# Side-chain swaps in a minibinder against a Fusobacterium DUF5105 protein

A glutamine stands out at this site, a polar side chain on a target helix beside a long hydrophobic surface. The target is a DUF5105 domain-containing protein from Fusobacterium, possibly just one domain of it, and the binder is a helical design of 69 residues. All structures and binding outcomes here are computed predictions, not measurements.

Target sequence: MKKIFYYLLLSCVFLMLTACGKPDSQKAFEERFKEFNSLITEQVQNADEGSKKMAEIISKATFKVNKVKEKGESSELNVTVKAINLGKYVNEYVAAVTEKYGESIPAEKQEEFNKFSADFFSNVANDKNVEYVETEVNVQMQKMEDGWRITNPNELVAAILGGAASLIGL

Starting binder: SILEEAREALKEAAEEEEEEEDEEELLAAASEGASLRVRFLLGFMIRLRFAVRRFQRSDGSGRRRRRRR

Predicted structure:
């Protein structure tokens, strides 16, 4: 009887410690990070193979939450985002297109060009020596009626895009 | 350069998108107007911009979310 109660008590303490490990805003941030990867993947699901590979590259971004300051309905998270340096590889792609095709691509080479583009980013996605960039981001969150929201999403998105944010004007 | 040309095409497409656009119509219009060498990047840039806008607008529920008025 006493040994069983002791084991149950230890189990409860252990579960409480694990259950109290993360602030609600941090859990919400982690869900939003995953949601961004899902949105990118969904946006290219009917696209060409090269676009799917670029989305795959973006989706390899990871994060580490360094600090959480949750105060009432506001929270600030200091996060390090590690992302593939997609900006570098887009620049290399442009140089490779220019080297292979020059300033124009004949219409009869369109299928070849599509394959060249897909192969380029497939090689980046599979490269074990791919270059990463780490970006420290201060994520601001506000508790709303339906949950926590990120109020400065562009800084996080720019970090995830790994130097490619300028492609879309961020 | 290819990047500058793609960025200018995206900028023009983004201005049209603010008026209310079907993504497929915008992709088709941009592809017809862009040279072959920029079409891949431009197509991806448009798709990425839509995904980012969905993320900026969404509170976590947002597949195919439309803006409410």
């Amino acid at each position: 009887m006493k040994k069983i109660f002791y084991y149950l008590l230890l189990s409860c303490v252990f579960l409480m410690l694990t259950a109290c490990g993360k602030p609600d805003s941090q859990k919400a941030f982690e869900e939003r990070f995953k949601e961004f990867n899902s949105l990118i993947t969904e946006q290219v699901q009917n696209a060409d193979e090269g676009s799917k590979k670029m989305a795959e590259i973006i989706s390899k971004a990871t994060f580490k939450v360094n600090k959480v300051k949750e105060k009432g309905e506001s929270s600030e998270l200091n996060v390090t985002v590690k992302a593939i340096n997609l900006g570098k590889y887009v620049n290399e792609y442009v140089a490779a297109v220019t080297e292979k095709y020059g300033e124009s691509i004949p219409a009869e080479k369109q299928e070849e060009f599509n394959k060249f583009s897909a192969d380029f980013f497939s090689n980046v996605a599979n490269d074990k020596n791919v270059e990463y960039v780490e970006t420290e981001v201060n994520v601001q969150m506000q508790k709303m009626e339906d949950g926590w929201r990120i109020t400065n999403p562009n800084e996080l998105v720019a970090a995830i895009l790994g130097g490619a944010a300028s492609l879309i004007g961020l | 350069s290819i990047l500058e040309e793609a960025r200018e095409a995206l900028k023009e497409a983004a201005e049209e998108e603010e008026e209310e656009e079907d993504e497929e119509e915008l992709l088709a219009a941009a592809s017809e107007g862009a040279s072959l060498r920029v079409r891949f990047l431009l197509g991806f840039m448009i798709r990425l911009r839509f995904a980012v806008r969905r993320f900026q607008r969404s509170d976590g529920s947002g597949r195919r979310r439309r803006r409410r008025r």

That glutamine is target Gln43. The binder's third helix runs past it and makes most of the contacts. Each step applies a pair of binder swaps to the current lead, initially the starting design, and is judged against it. Swaps carry forward only where stated.

## Arg47 to Gln and Leu48 to Pro

The result is a large predicted loss, with no reliable pose. In the current lead, Arg47 hydrogen-bonds to the backbone of target Gln43, and Leu48 rests against target Leu161 and Ile168. Proline probably disrupts the helix, though the shorter glutamine may also contribute.

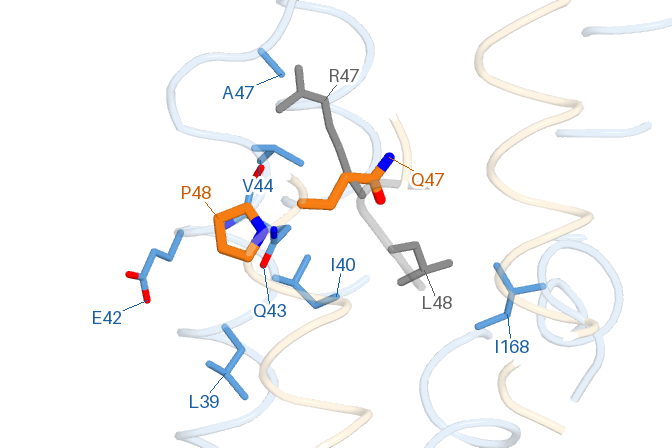
Leu48 to Pro and Arg47 to Gln, overlaid on the earlier pose near target Gln43 and Ile168, with old side chains gray, new ones orange and target residues blue. Dashes in these pictures mark polar contacts in a single prediction; the description keeps to bonds found in a majority of the models.

## Leu3 to Thr and Ala51 to Val

Computed binding holds about level. Val51 keeps alanine's contacts with target Leu39, Ile40 and Gln43 and adds Phe36, while Thr3 only grazes target Val94, which leucine lay against. Either both swaps are tolerated or their effects cancel.

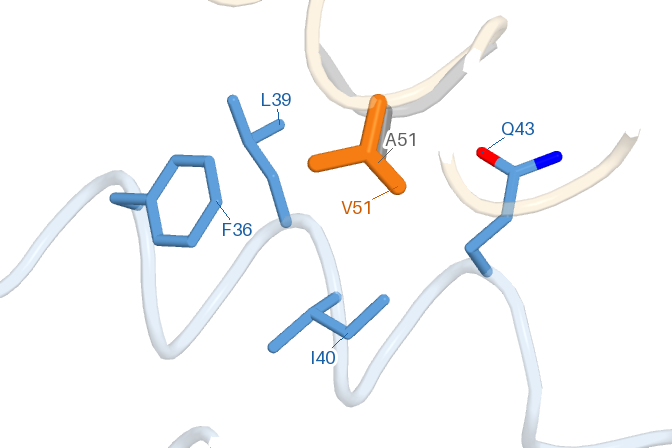
Ala51 to Val beside target Phe36, Leu39, Ile40 and Gln43.

## Glu23 to Asp and Leu41 to Ala

This variant is predicted to bind far worse, and its placement is uncertain. Glu23 had hydrogen-bonded to target Gln43, and Leu41 had covered target Val90 and Tyr93. Alanine could leave a hydrophobic gap, but the swaps cannot be separated.

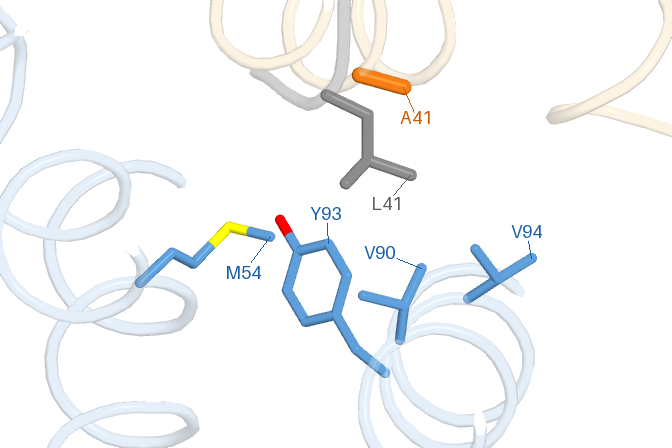
Leu41 to Ala near target Val90 and Tyr93.

## Met45 to Asp and Arg47 to Tyr

Computed binding goes down sharply, leaving no dependable pose. Aspartate puts a charge where methionine met target Leu167, and tyrosine replaces the flexible arginine that reached the target's Gln43 backbone. Either could be costly.

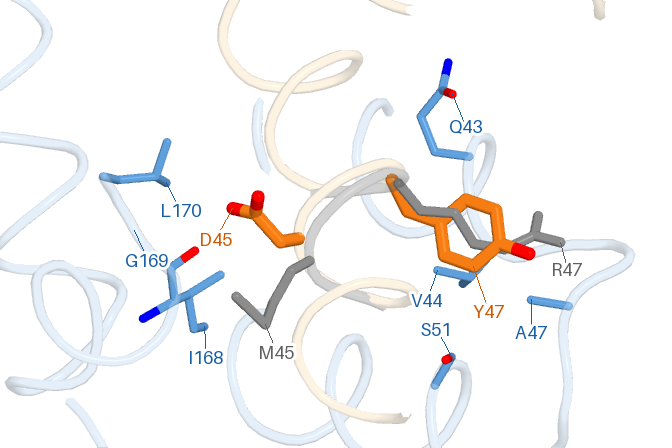
Arg47 to Tyr and Met45 to Asp near target Gln43, Val44 and Ile168.

## Arg47 to Asn and Arg54 to Ala

These swaps are predicted to diminish binding greatly, and no trustworthy pose emerges. Alanine cannot reproduce Arg54's salt bridge to target Glu42 or its hydrogen bond to Gln43. With Arg47 shortened too, this polar patch probably loses much of its support.

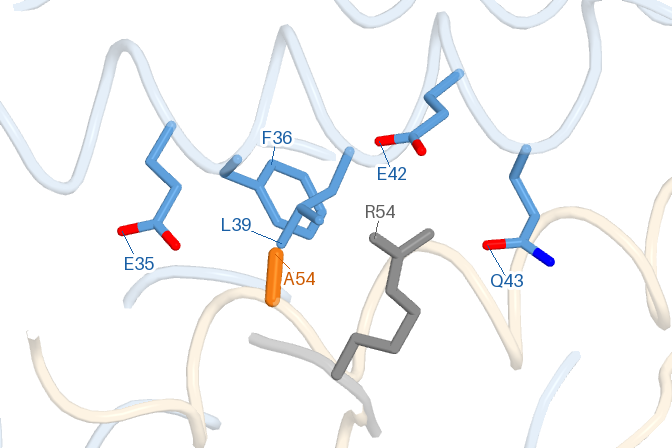
Arg54 to Ala, overlaid on the earlier pose near target Leu39, Glu42 and Gln43.

## Ala51 to Tyr and Phe55 to Tyr

A large predicted loss follows. Tyr51 adds a hydrogen bond to the backbone of target Phe36, but Tyr55 loses phenylalanine's contact with target Leu39, and binder Val52 comes off Phe36. Crowding by the new ring at 51, or an awkwardly buried hydroxyl at 55, may outweigh the added bond.

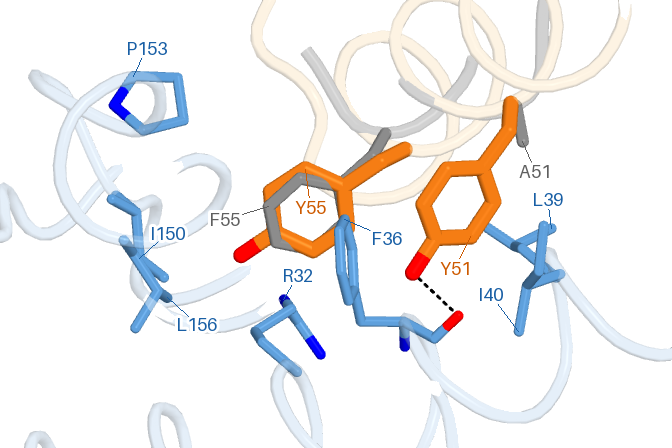
Phe55 to Tyr and Ala51 to Tyr among target Arg32, Phe36, Leu39 and Pro153.

## Leu36 to Pro and Asp59 to Asn

The pair is predicted to boost binding and becomes the current lead. Asp59 sat close to the like charge of target Asp146. Neutral Asn59 avoids that repulsion and hydrogen-bonds to target Glu35 and the Ile150 backbone.

Pro36 only brushes target Ile105, Gln110 and Phe113, where leucine made firm contact, but it sits early in its helix, where proline is easier to accommodate. Asn59 is the likelier source of the gain, though neither swap is tested alone.

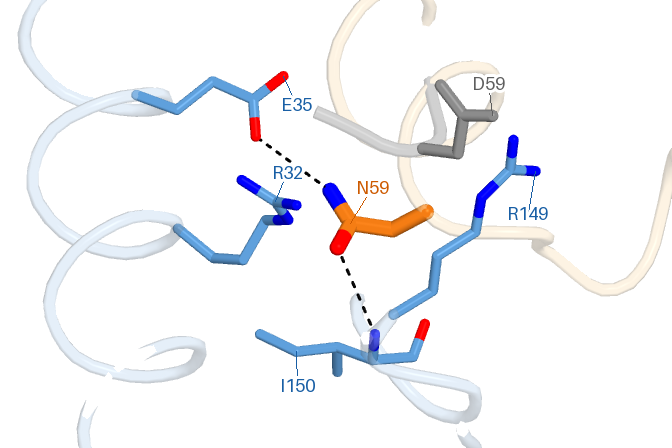
Asp59 to Asn near target Arg32, Glu35, Arg149 and Ile150, with the old binder overlaid on the new pose.

## Arg37 to His and Arg54 to Pro

Computed binding goes down steeply. His37 reaches target Val97 and Phe113, and trades arginine's hydrogen bond to the Gly102 backbone for one to the Glu103 backbone. Pro54 still touches target Leu39 but forfeits the Glu42 salt bridge and Gln43 hydrogen bond. Those losses, plus likely helix strain, make proline the main suspect.

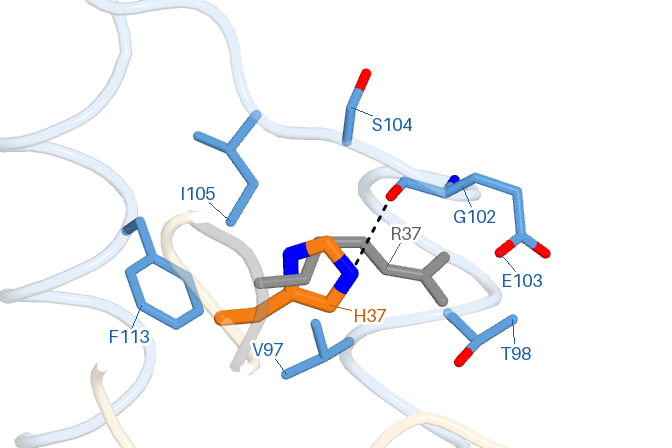
Arg37 to His beside target Val97, Glu103, Ile105 and Phe113.

## Glu23 to Val and Arg37 to Gln

This is a predicted gain, and both swaps join the current lead. Gln37 keeps the hydrogen bond to the target's Gly102 backbone and the contact with Ile105, leaves Glu103, and settles against Val97 and Phe113. Binder Pro36 and Phe40 now meet Phe113 too.

A shorter, neutral side chain may suit this largely hydrophobic corner, although the credit cannot be divided. Val23 gives up the hydrogen bond to target Gln43, which therefore appears dispensable.

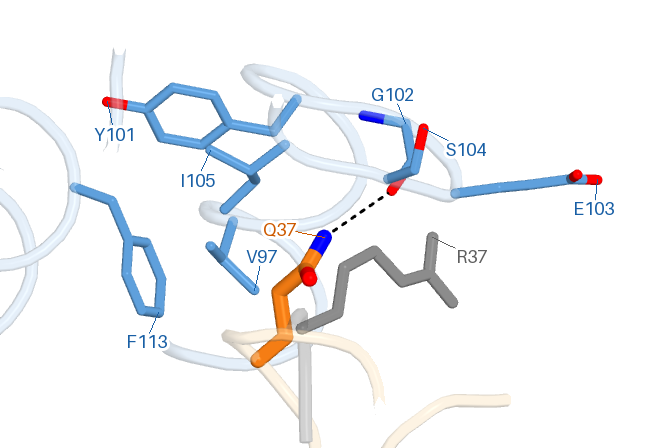
Arg37 to Gln beside target Val97, Gly102, Ile105 and Phe113.

## Ser58 to Ala and Gly60 to Asn

Predicted binding is essentially unchanged. Ala58 loses serine's hydrogen bond to target Glu35, and Asn60 loses glycine's backbone pairing with target Ile150. These bonds at the edge of the site may add little, perhaps because water can replace them.

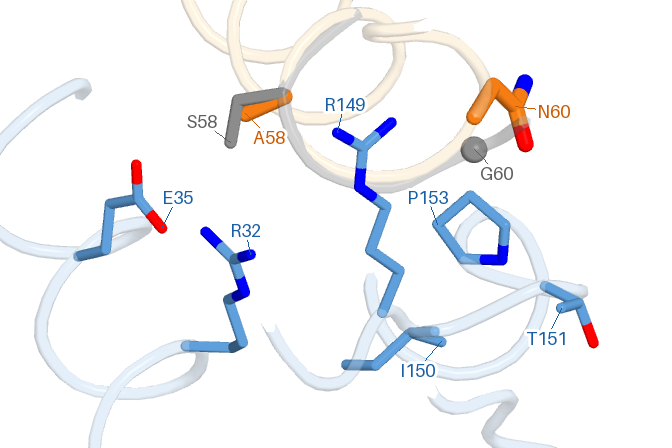
Gly60 to Asn and Ser58 to Ala near target Glu35, Arg149 and Ile150.

## Arg49 to Met and Val52 to Met

There is no clear predicted gain or loss. Met49 drops arginine's hydrogen bond to the backbone of target Ile168. Met52 stays against target Val157 and Leu170 and exchanges Phe36 for Ile168, suggesting that this patch accepts different hydrophobic shapes.

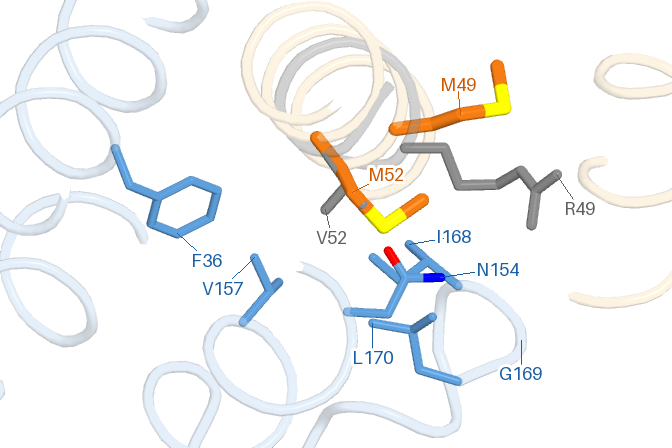
Val52 to Met and Arg49 to Met near target Val157, Ile168 and Leu170.

## Phe40 to Arg and Arg47 to Trp

The design is predicted to bind worse. Arg40 forms a salt bridge with target Asp48 and hydrogen bonds with Asn114 and Ser117, but abandons phenylalanine's contacts with Gly50, Met54 and Phe121. Trp47 keeps arginine's neighbors without the bond to the target's Gln43 backbone. The new polar contacts seem unable to repay these losses.

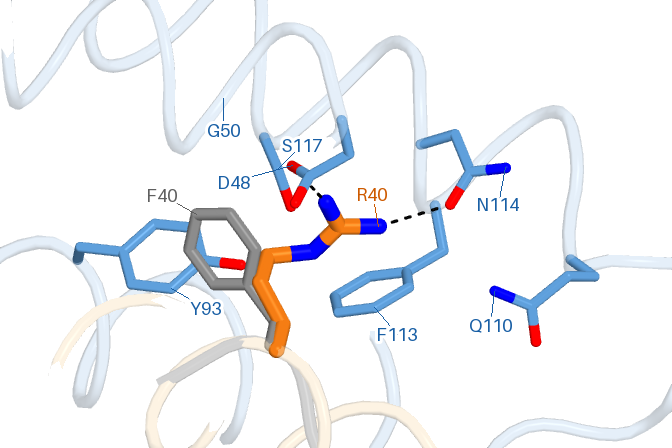
Phe40 to Arg among target Asp48, Tyr93, Phe113, Asn114 and Ser117.

## Leu10 to Phe and Phe55 to Gln

Computed binding goes down. Phe10 touches target Ile168 just as leucine did. Gln55 hydrogen-bonds to the backbone of target Arg32 and stays against Phe36, but loses the ring's contacts with Glu35, Leu39, Pro153, Leu156 and Val157. The underfilled pocket is the more plausible cause.

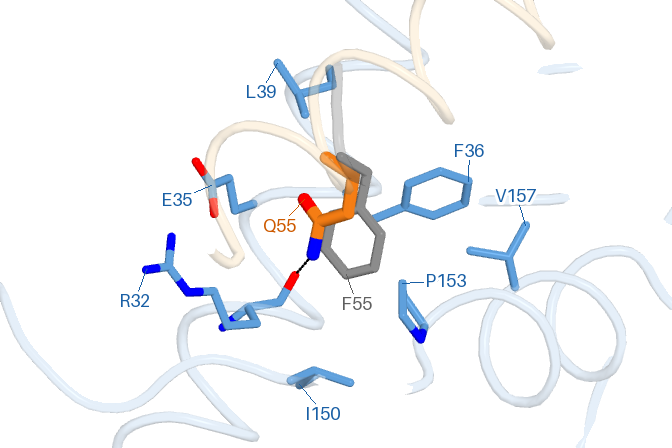
Phe55 to Gln among target Arg32, Phe36, Leu39, Pro153 and Val157.

## Glu4 to Asp and Met45 to Leu

The variant is predicted to bind about as well as the current lead. Neither acid at position 4 makes a lasting target contact. Leu45 keeps methionine's contact with target Ile168 and adds Leu167, consistent with one hydrophobic side chain standing in for another.

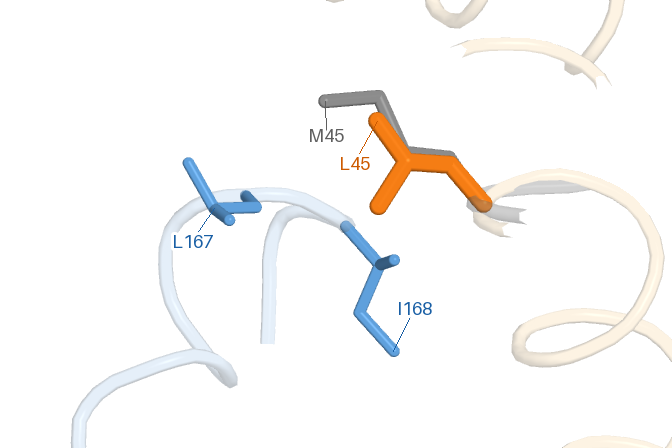
Met45 to Leu beside target Leu167 and Ile168.

## Leu3 to Phe and Arg47 to Gln

The predicted loss is large. Phe3 shifts from target Val94 to Val90 while keeping Leu167, and binder Leu10 leaves target Ile168. Gln47 still hydrogen-bonds to target Gln43, but no longer to its backbone, and loses target Ala47. The ring may displace the first helix, though a missing Arg47 is shared with other predicted losses.

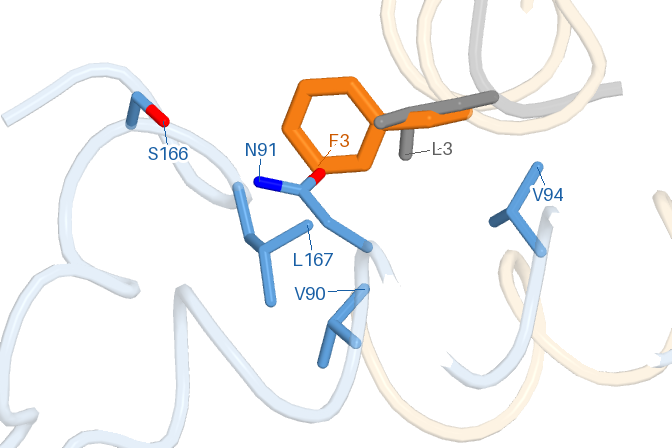
Leu3 to Phe near target Val90, Val94 and Leu167.

## Phe44 to Leu and Arg57 to His

Computed binding stays about the same. Leu44 retains target Met54 but loses Val44, Ser51 and Ile58, while position 57 hardly engages the target with either side chain. The contacts do not explain why the smaller residue at 44 costs so little.

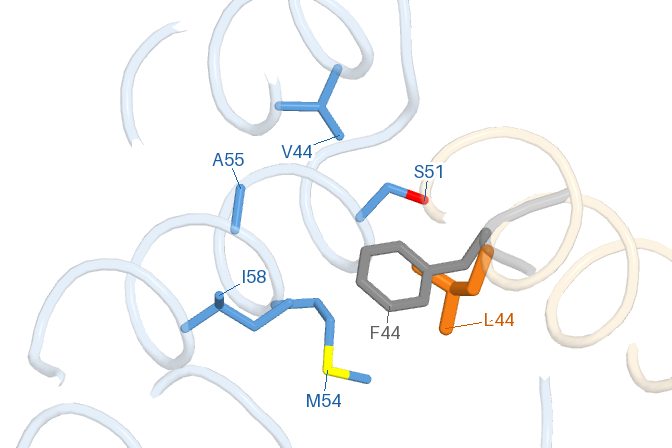
Phe44 to Leu near target Val44, Ser51, Met54 and Ile58.

## The overall best design

The best design carries Glu23 to Val, Leu36 to Pro, Arg37 to Gln and Asp59 to Asn. It is predicted to bind better than the start, with a confidently modelled interface.

Final binder: SILEEAREALKEAAEEEEEEEDVEELLAAASEGASPQVRFLLGFMIRLRFAVRRFQRSNGSGRRRRRRR

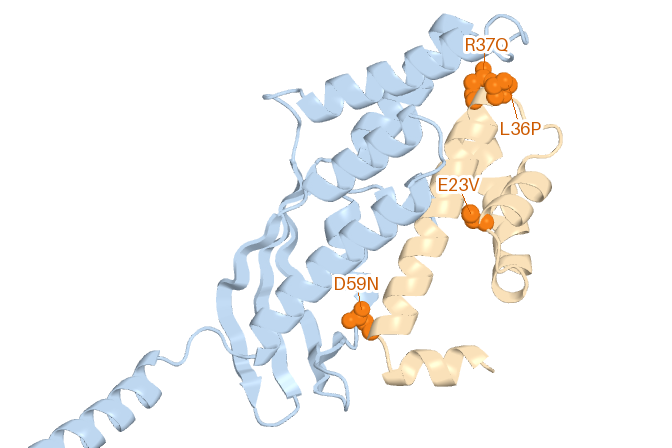
The final complex, with the target pale blue, the binder pale orange and the changed side chains as orange spheres.

## What this target wants

The predictions favor an unbroken helix with a hydrophobic face, though paired swaps leave each position's share an inference. Binder Phe40 fills the pocket around target Met54, Tyr93 and Phe121, and binder Phe55 the one around target Phe36, Pro153 and Val157. Leucines at binder positions 41 and 48 appear worth keeping. Positions 44, 45 and 52 accept other hydrophobic residues, and 51 suits something small, such as alanine or valine.

Binder Arg47 and Arg54 hold the polar patch at target Gln43 and Glu42, and every variant replacing either is predicted to bind worse. Toward the helix ends, the predictions favor neutral amides: binder Gln37 by target Gly102 and Phe113, and binder Asn59 by target Ile150.

They argue against mid-helix proline, a bulky ring at binder position 51, an acid at 45 or 59, and trading either pocket phenylalanine for polar contacts.